The starting design was a 119-residue nanobody against subunit F of the V-type sodium ATP synthase from Bacillota. It sat across a target helix and the neighbouring strands and loops.

Target: MKSVIISADNVTNLGMRLAGITGFVAKNEAEMRRAFKAATIDDTLGVVIITEEVFNTIKDEVTKHKDKGKKPLVVTIPGRKGLEDKDFLMKYIKGSIGIKVD

Starting design: QVKLQESGGGLVQPGESLTLSCAVSVRLSEFIKLGWYRQAPGKQREMVASILLDWLENYLDSVKGRFTVSRDNTKNTVKLQMNSLKPEDTAIYYCNAVLLSDDEVYDYWGQGTQVTVSS

This is the structural model for those sequences.
């Protein structure tokens, strides 16, 4: 079983990709819904990770899927709003992409 | 109209390689999933490889490391590179494309191309 992430920002997606989790960066609500629907019809996925921004945008569809109790399992993680600390954000970026920012 | 046309099948010896191509009549970005299925005589059609939304590739366990699926958005083609072919890979190979339109899912299939690996 594989896991994927759907996010609205490049930083979160890059961090997950460096951890071995493939992801999609959705630029608008339509892309979020399309990516989520695609993930729900793929039998190979066990877990779909979405950021809080994505969840809040497509909450109706995510809730409907969770109510069915079927795979994939949907896990919501904090997006970039927990990264308002500049030092934390720079550390996250450095750890995620392996580039020194001094 | 969505049309899929496979090519590149043939007869090969064990250990050889083939590249299958699937020409698609519309832009590949229209599809949420593209891939390859195969069906051997007397068996059910099985997924060989797929690409979900340009980002997630999946493979049948018995072909992992030997087969590679790819897409060329410029040429509107989906390819299956098949290396280290074995007699058990003998089958008709079908291109598949999955469209999402108005919350409905539509499957499109090519007519298939025969791959035969001599024993």
């Amino acid at each position: 079983m594989k896991s994927v992430i759907i996010s609205a920002d490049n930083v979160t997606n890059l961090g997950m990709r460096l951890a071995g989790i493939t992801g999609f960066v959705a630029k608008n609500e339509a892309e979020m819904r399309r990516a989520f629907k695609a993930a729900t019809i793929d039998d190979t996925l066990g877990v779909v990770i979405i950021t809080e921004e994505v969840f809040n945008t497509i909450k109706d569809e995510v809730t409907k899927h969770k109510d069915k109790g079927k795979k994939p399992l949907v896990v919501t993680i904090p997006g970039r709003k927990g990264l308002e600390d500049k030092d934390f954000l720079m550390k996250y970026i450095k750890g995620s992409i392996g580039i020194k920012v001094d | 109209q969505v049309k899929l046309q496979e090519s590149g099948g043939g007869l090969v010896q064990p250990g050889e390689s083939l590249t299958l191509s699937c020409a698609v009549s519309v832009r590949l970005s229209e599809f949420i999933k593209l891939g390859w299925y195969r069906q051997a005589p007397g068996k059910q059609r099985e997924m060989v490889a797929s690409i979900l939304l340009d980002w997630l590739e999946n493979y049948l366990d018995s072909v992992k490391g030997r087969f590679t699926v790819s897409r060329d958005n410029t040429k509107n083609t989906v390819k299956l590179q098949m290396n280290s072919l074995k007699p058990e890979d003998t089958a008709i190979y079908y291109c598949n494309a999955v469209l999402l339109s108005d919350d409905e899912v539509y499957d499109y299939w090519g007519q298939g191309t025969q791959v035969t690996v001599s024993s």

Numbering runs sequentially along each chain, without an antibody scheme. In the binder's CDR1, S29 and E30 made backbone hydrogen bonds to target R34, while I32 rested on the target helix at R34, A38 and I41. In CDR2, L52 met target A38 and D42, L53 met A35 and A38, and W55 covered V4, T22, G23, F24 and A35. Binder L56 lay against target K2 and L45, E57 made a backbone hydrogen bond to K2, and N58 hydrogen-bonded to K2 and T44. From CDR3, L100 and V105 reached target K37 and I41, respectively.

All structures and outcomes here came from computational prediction, not from experiment. Each trial edited the best design so far, called the incumbent, and was compared with it.

## Trial 1: Positions 58 and 107

N58S/D107Y was predicted to be beneficial and became the incumbent. Serine kept the hydrogen bond to target T44 but gave up the one to K2. Tyrosine grazed target I41, whereas aspartate had lacked a steady partner. Binder K33 gained a salt bridge to target D42 and binder L53 reached target F24, although W55 left target V4. This trial could not divide the credit between the edits.

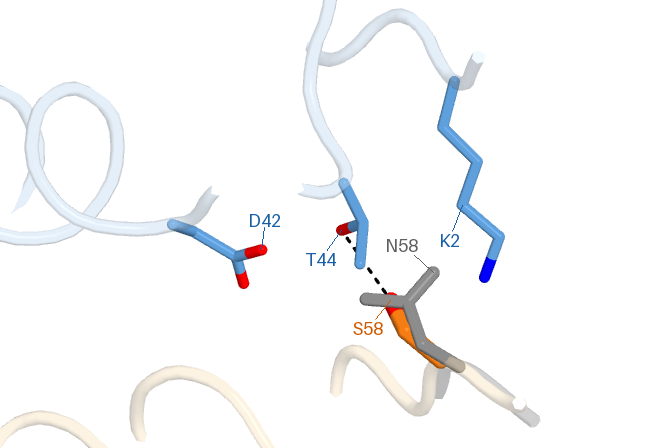
N58S beside target K2, D42 and T44, with the old side chain gray, the new one orange and target residues blue. Each close-up shows one of several predicted models, with close polar atoms joined by dashes; only those that persist from model to model count as bonds in the text.

## Trial 2: Positions 50 and 107

S50R/Y107S gave a predicted loss. Arginine formed a salt bridge to target D42 and a hydrogen bond to T44, but binder K33 lost its own bridge to D42, so one charge pair may simply have replaced another. Serine gave up the light contact with target I41, and binder E57 lost its bond to target K2.

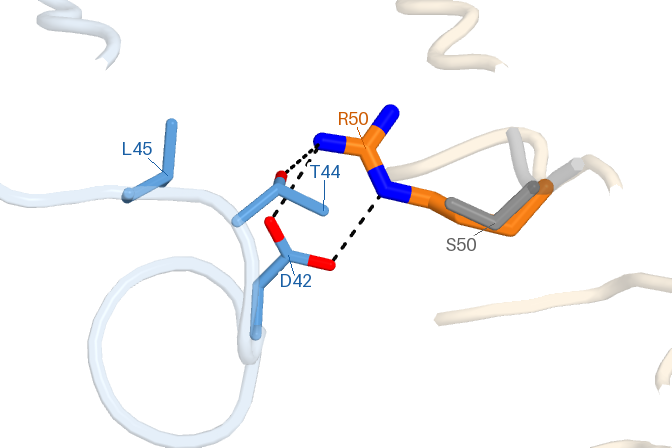
S50R with target D42, T44 and L45.

## Trial 3: Positions 32, 52 and 58

I32V/L52M/S58H was predicted to be strongly deleterious. The variant could not be placed reliably, leaving no new contacts to inspect. Binder I32 and L52 had shared target A38, and S58 had bonded to target T44. Reshaping all three may have spoiled a close fit.

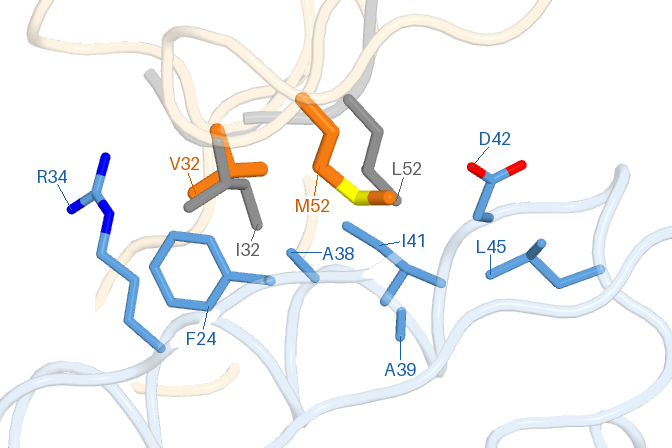
L52M and I32V near target R34, A38, I41 and D42.

## Trial 4: Positions 55 and 105

A predicted loss followed W55F/V105E. Tryptophan had spanned target T22, G23 and F24, while the smaller phenylalanine reached only F24. Glutamate settled against target I41, which valine had only brushed in the incumbent. Reduced coverage or a charge beside a nonpolar side chain could have contributed, and binder F31 also lost a backbone hydrogen bond to target R34.

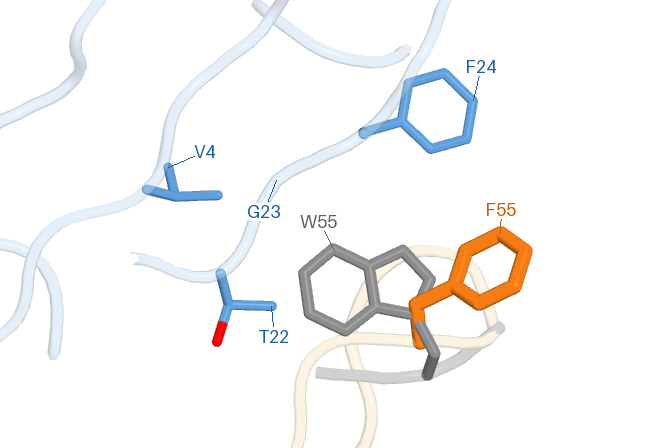
W55F with target V4, T22, G23 and F24.

## Trial 5: Position 107

On its own, Y107F was predicted to be deleterious. Removing the hydroxyl ended the faint contact with target I41. Together with trials 1 and 2, this suggested a preference for tyrosine, though so marginal a contact hardly explained it.

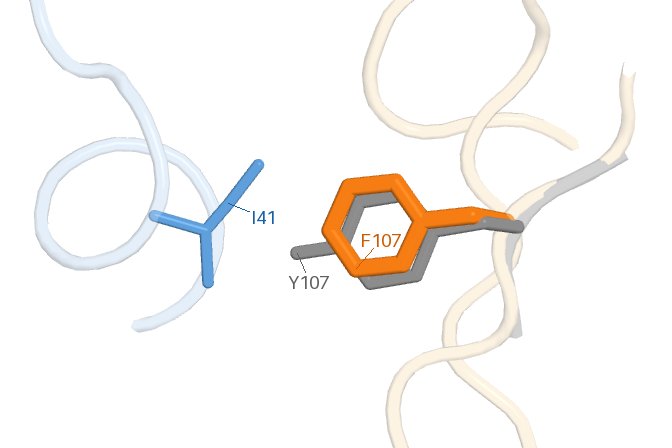
Y107F and target I41.

## Trial 6: Positions 53 and 103

L53E/D103I brought a large predicted loss, with no dependable binding arrangement. Binder L53 had nestled among target F24, A35 and A38, a nonpolar patch where a carboxylate would probably be costly to bury. D103I removed a negative charge near target E61, but any benefit from that was hidden.

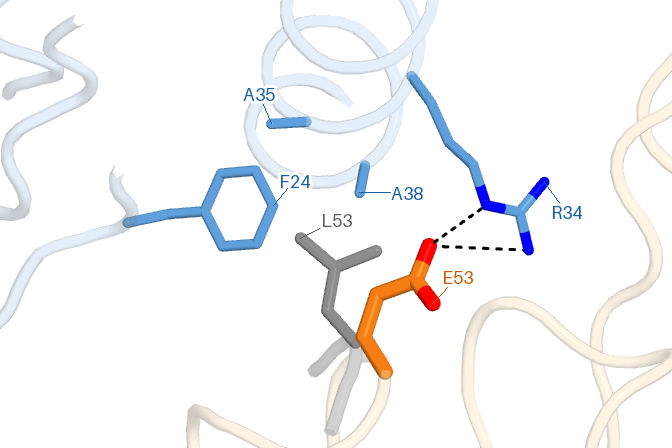
L53E among target F24, R34, A35 and A38.

## Trial 7: Position 100

The prediction for L100D was deleterious. Aspartate kept leucine's contact with target K37 and added a salt bridge to it, while the bridge from binder K33 to target D42 disappeared. Charges must shed water to pair up, and the new bridge may not have repaid both that cost and the lost interaction.

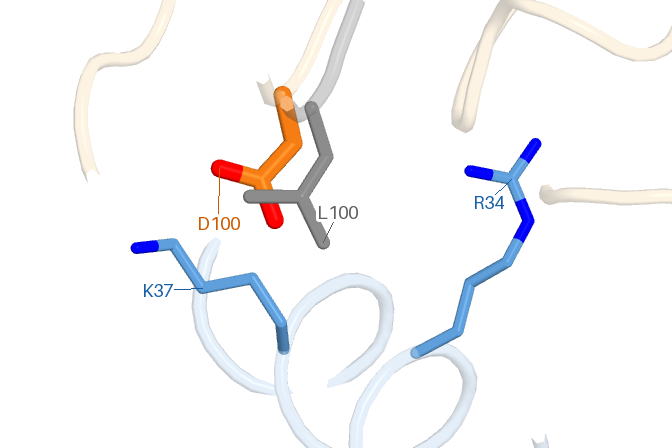
L100D beside target R34 and K37.

## Trial 8: Positions 30, 31 and 98

E30N/F31E/V98I produced a predicted loss. Position 30 stayed at the fringe of target R34, E31 added a salt bridge to that arginine while keeping the backbone bond, and I98 pressed more fully on target I41. However, binder L52 lost contact with target D42, and E57 its bond to target K2. These CDR2 changes may have outweighed the additions.

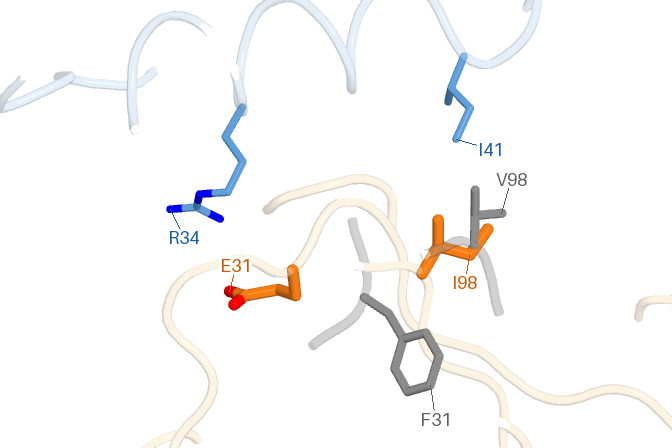
F31E and V98I with target R34 and I41.

## Trial 9: Position 58

S58R alone was predicted to be strongly deleterious. Arginine still hydrogen-bonded to target T44, but it brought a positive charge up against target K2. Binder E57 lost its bond to K2, and K33 its bridge to target D42. Charge repulsion and added bulk were plausible causes.

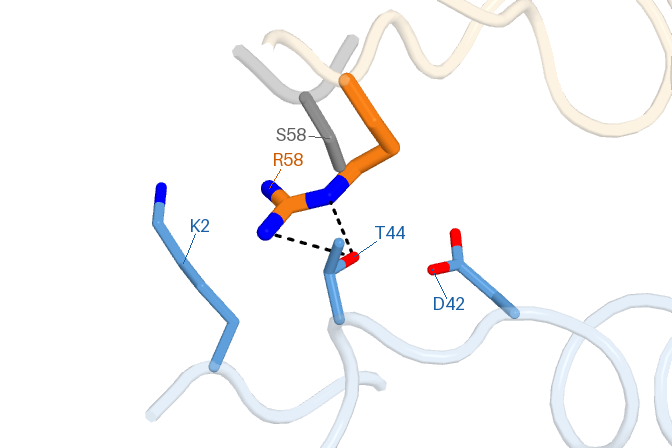
S58R near target K2, D42 and T44.

## Trial 10: Positions 52, 53 and 56

L52I/L53I/L56K came out as a predicted loss, and the binder shifted on the target. I52 added contact with target I41, I53 left the nonpolar patch for target R34, and K56 bridged to target D42 where leucine had touched F24. Binder S29 and F31 lost their backbone bonds to R34, suggesting that the new placement came at CDR1's expense.

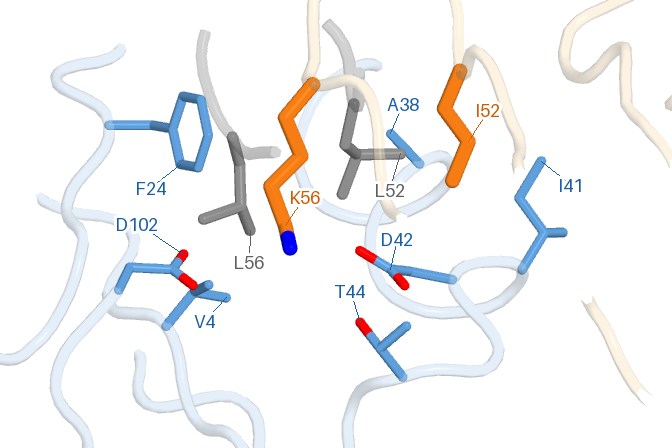
L52I and L56K with target residues including F24, A38, I41 and D42.

## Trial 11: Position 98

V98A yielded a predicted gain and joined N58S/D107Y in the incumbent. Alanine, like valine, only skimmed target I41. The differences lay elsewhere: binder I32, L100 and V105 gained packing against target K37, R34 and I41, respectively. A smaller side chain may have let its neighbours settle closer, consistent with the loss in trial 8, which included the bulkier isoleucine.

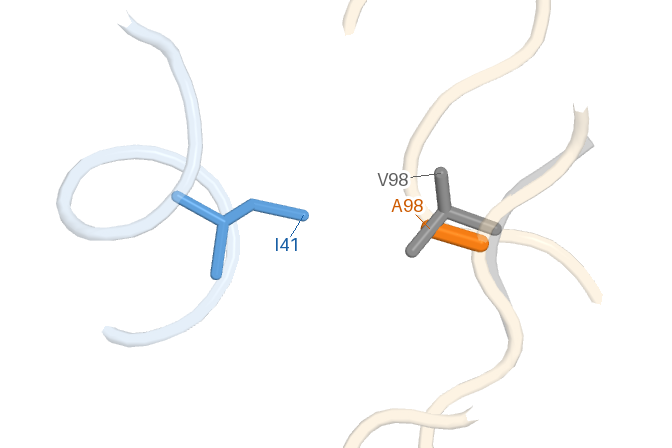
V98A beside target I41.

## Trial 12: Positions 32, 33 and 52

For I32Y/K33H/L52I, the predicted loss was large, and no trustworthy complex emerged. Tyrosine may have been too bulky for the space that I32 filled against target R34, K37, A38 and I41. Histidine, mostly uncharged at neutral pH, would poorly replace lysine opposite target D42, and isoleucine changed the branching beside target A38. No edit could be singled out.

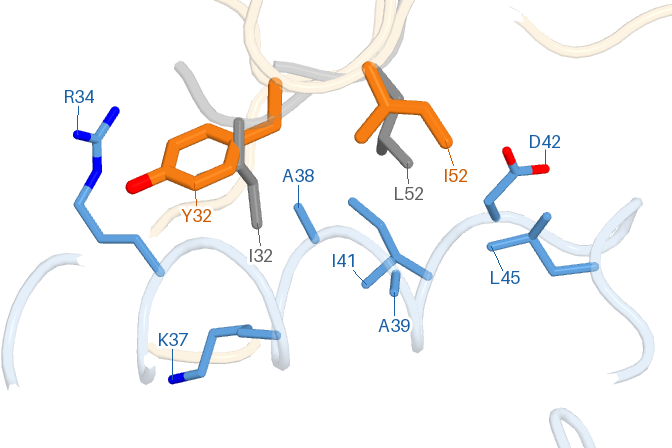
I32Y and L52I near target R34, K37, A38, I41 and D42.

## Trial 13: Positions 30, 55 and 103

E30D/W55K/D103G was predicted to be beneficial, and all three edits were carried forward. Lysine preserved tryptophan's contacts with target T22 and F24 and hydrogen-bonded to the backbone of G23. Its hydrocarbon stem and polar tip plausibly suited this mixed surface. Binder positions 30 and 103 remained in glancing contact with target R34 and K37, respectively. W55K made the most visible change but was never tested alone.

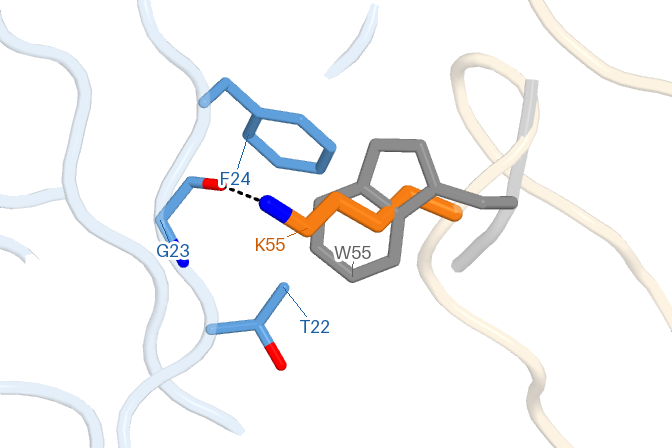
W55K with target T22, G23 and F24.

## Trial 14: Positions 30 and 53

D30E/L53M was predicted to be neutral, so the incumbent stayed. E30 made a backbone hydrogen bond to target R34. Methionine kept leucine's contacts with target F24, A35 and A38 and also reached R34. The patch seemed to accept another flexible nonpolar side chain, though the extra contacts brought no clear advantage.

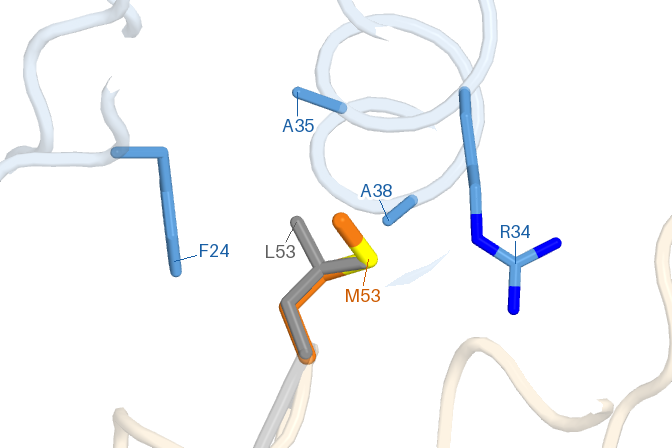
L53M among target F24, R34, A35 and A38.

## Trial 15: Positions 53, 56 and 107

L53K/L56W/Y107R led to a large predicted loss and left the binder's placement uncertain. Lysine introduced charge where leucine had faced the nonpolar patch, tryptophan added bulk where L56 had met target K2 and T22, and arginine replaced the tyrosine near target I41. Any of these could have contributed.

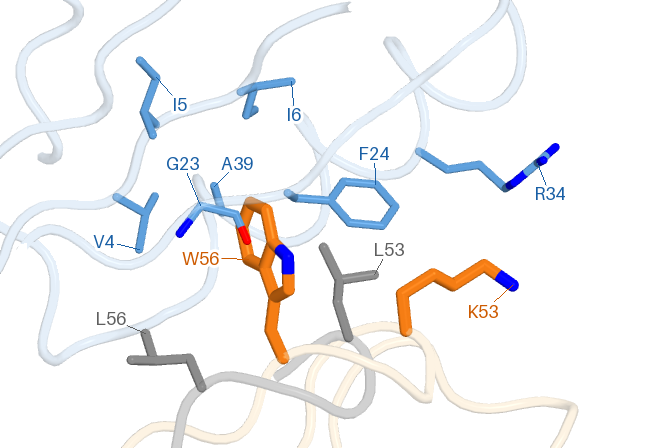
L56W and L53K with target residues including V4, G23, F24 and R34.

## Trial 16: Positions 31, 52 and 53

F31D/L52I/L53K was predicted to be strongly deleterious, again without a reliable model of the complex. Binder F31 had made a backbone bond to target R34, and both leucines had touched target A38. Every variant with a charge at binder position 53 fared this badly, which pointed to a need for nonpolar character there, although each carried other edits.

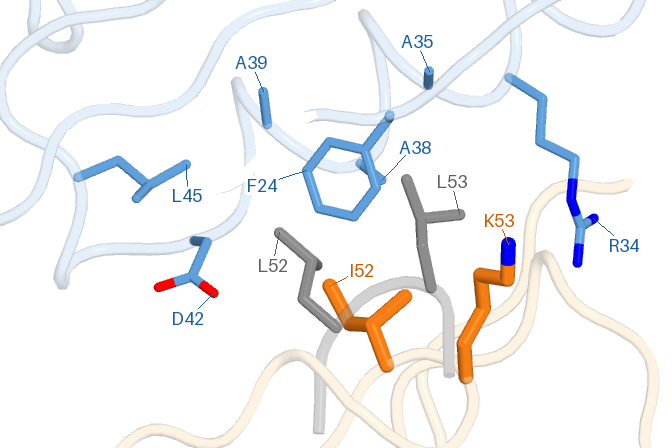
L53K and L52I, laid onto the earlier design's pose, near target F24, A35, A38 and D42.

## The final design and the target's preferences

The best design came from trial 13 and carried E30D/W55K/N58S/V98A/D103G/D107Y. It represented a large predicted gain over the start, with a confidently modelled interface.

Final design: QVKLQESGGGLVQPGESLTLSCAVSVRLSDFIKLGWYRQAPGKQREMVASILLDKLESYLDSVKGRFTVSRDNTKNTVKLQMNSLKPEDTAIYYCNAALLSDGEVYYYWGQGTQVTVSS

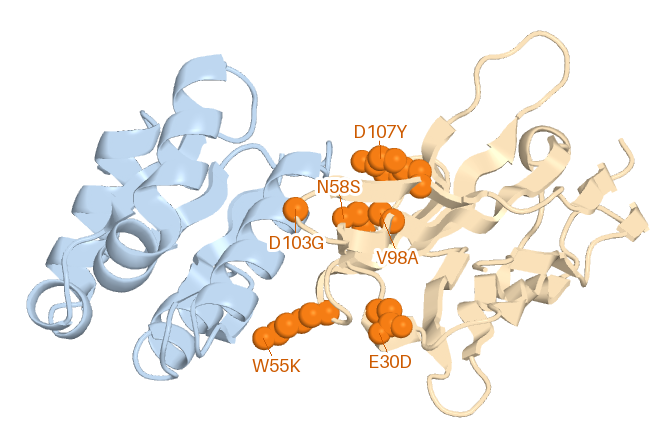
The whole final complex, with the target pale blue, the binder pale orange and side chains that differ from the start as orange spheres.

The predictions favored nonpolar coverage of the target helix. Binder I32 and L52 gathered around target A38, leucine or possibly methionine at 53 covered target F24, A35 and A38, and L100 and V105 lay along target R34, K37 and I41. Polar contacts framed this core: backbone bonds from binder S29 and F31 to target R34 and from E57 to target K2, plus the salt bridge from K33 to target D42.

They also favored a small polar residue at binder position 58, facing target K2 and T44, along with alanine at 98 and tyrosine at 107. At 55, a side chain long enough to span target T22 to F24 appeared suitable, and it did not have to be aromatic.

The predictions argued against arginine at 58 and aspartate at 100 and, from combined edits only, against charge at 53 or reshaping I32 and L52. A new salt bridge was no assurance of improvement: each variant whose edited side chain formed one also gave up established contacts and ended in a predicted loss.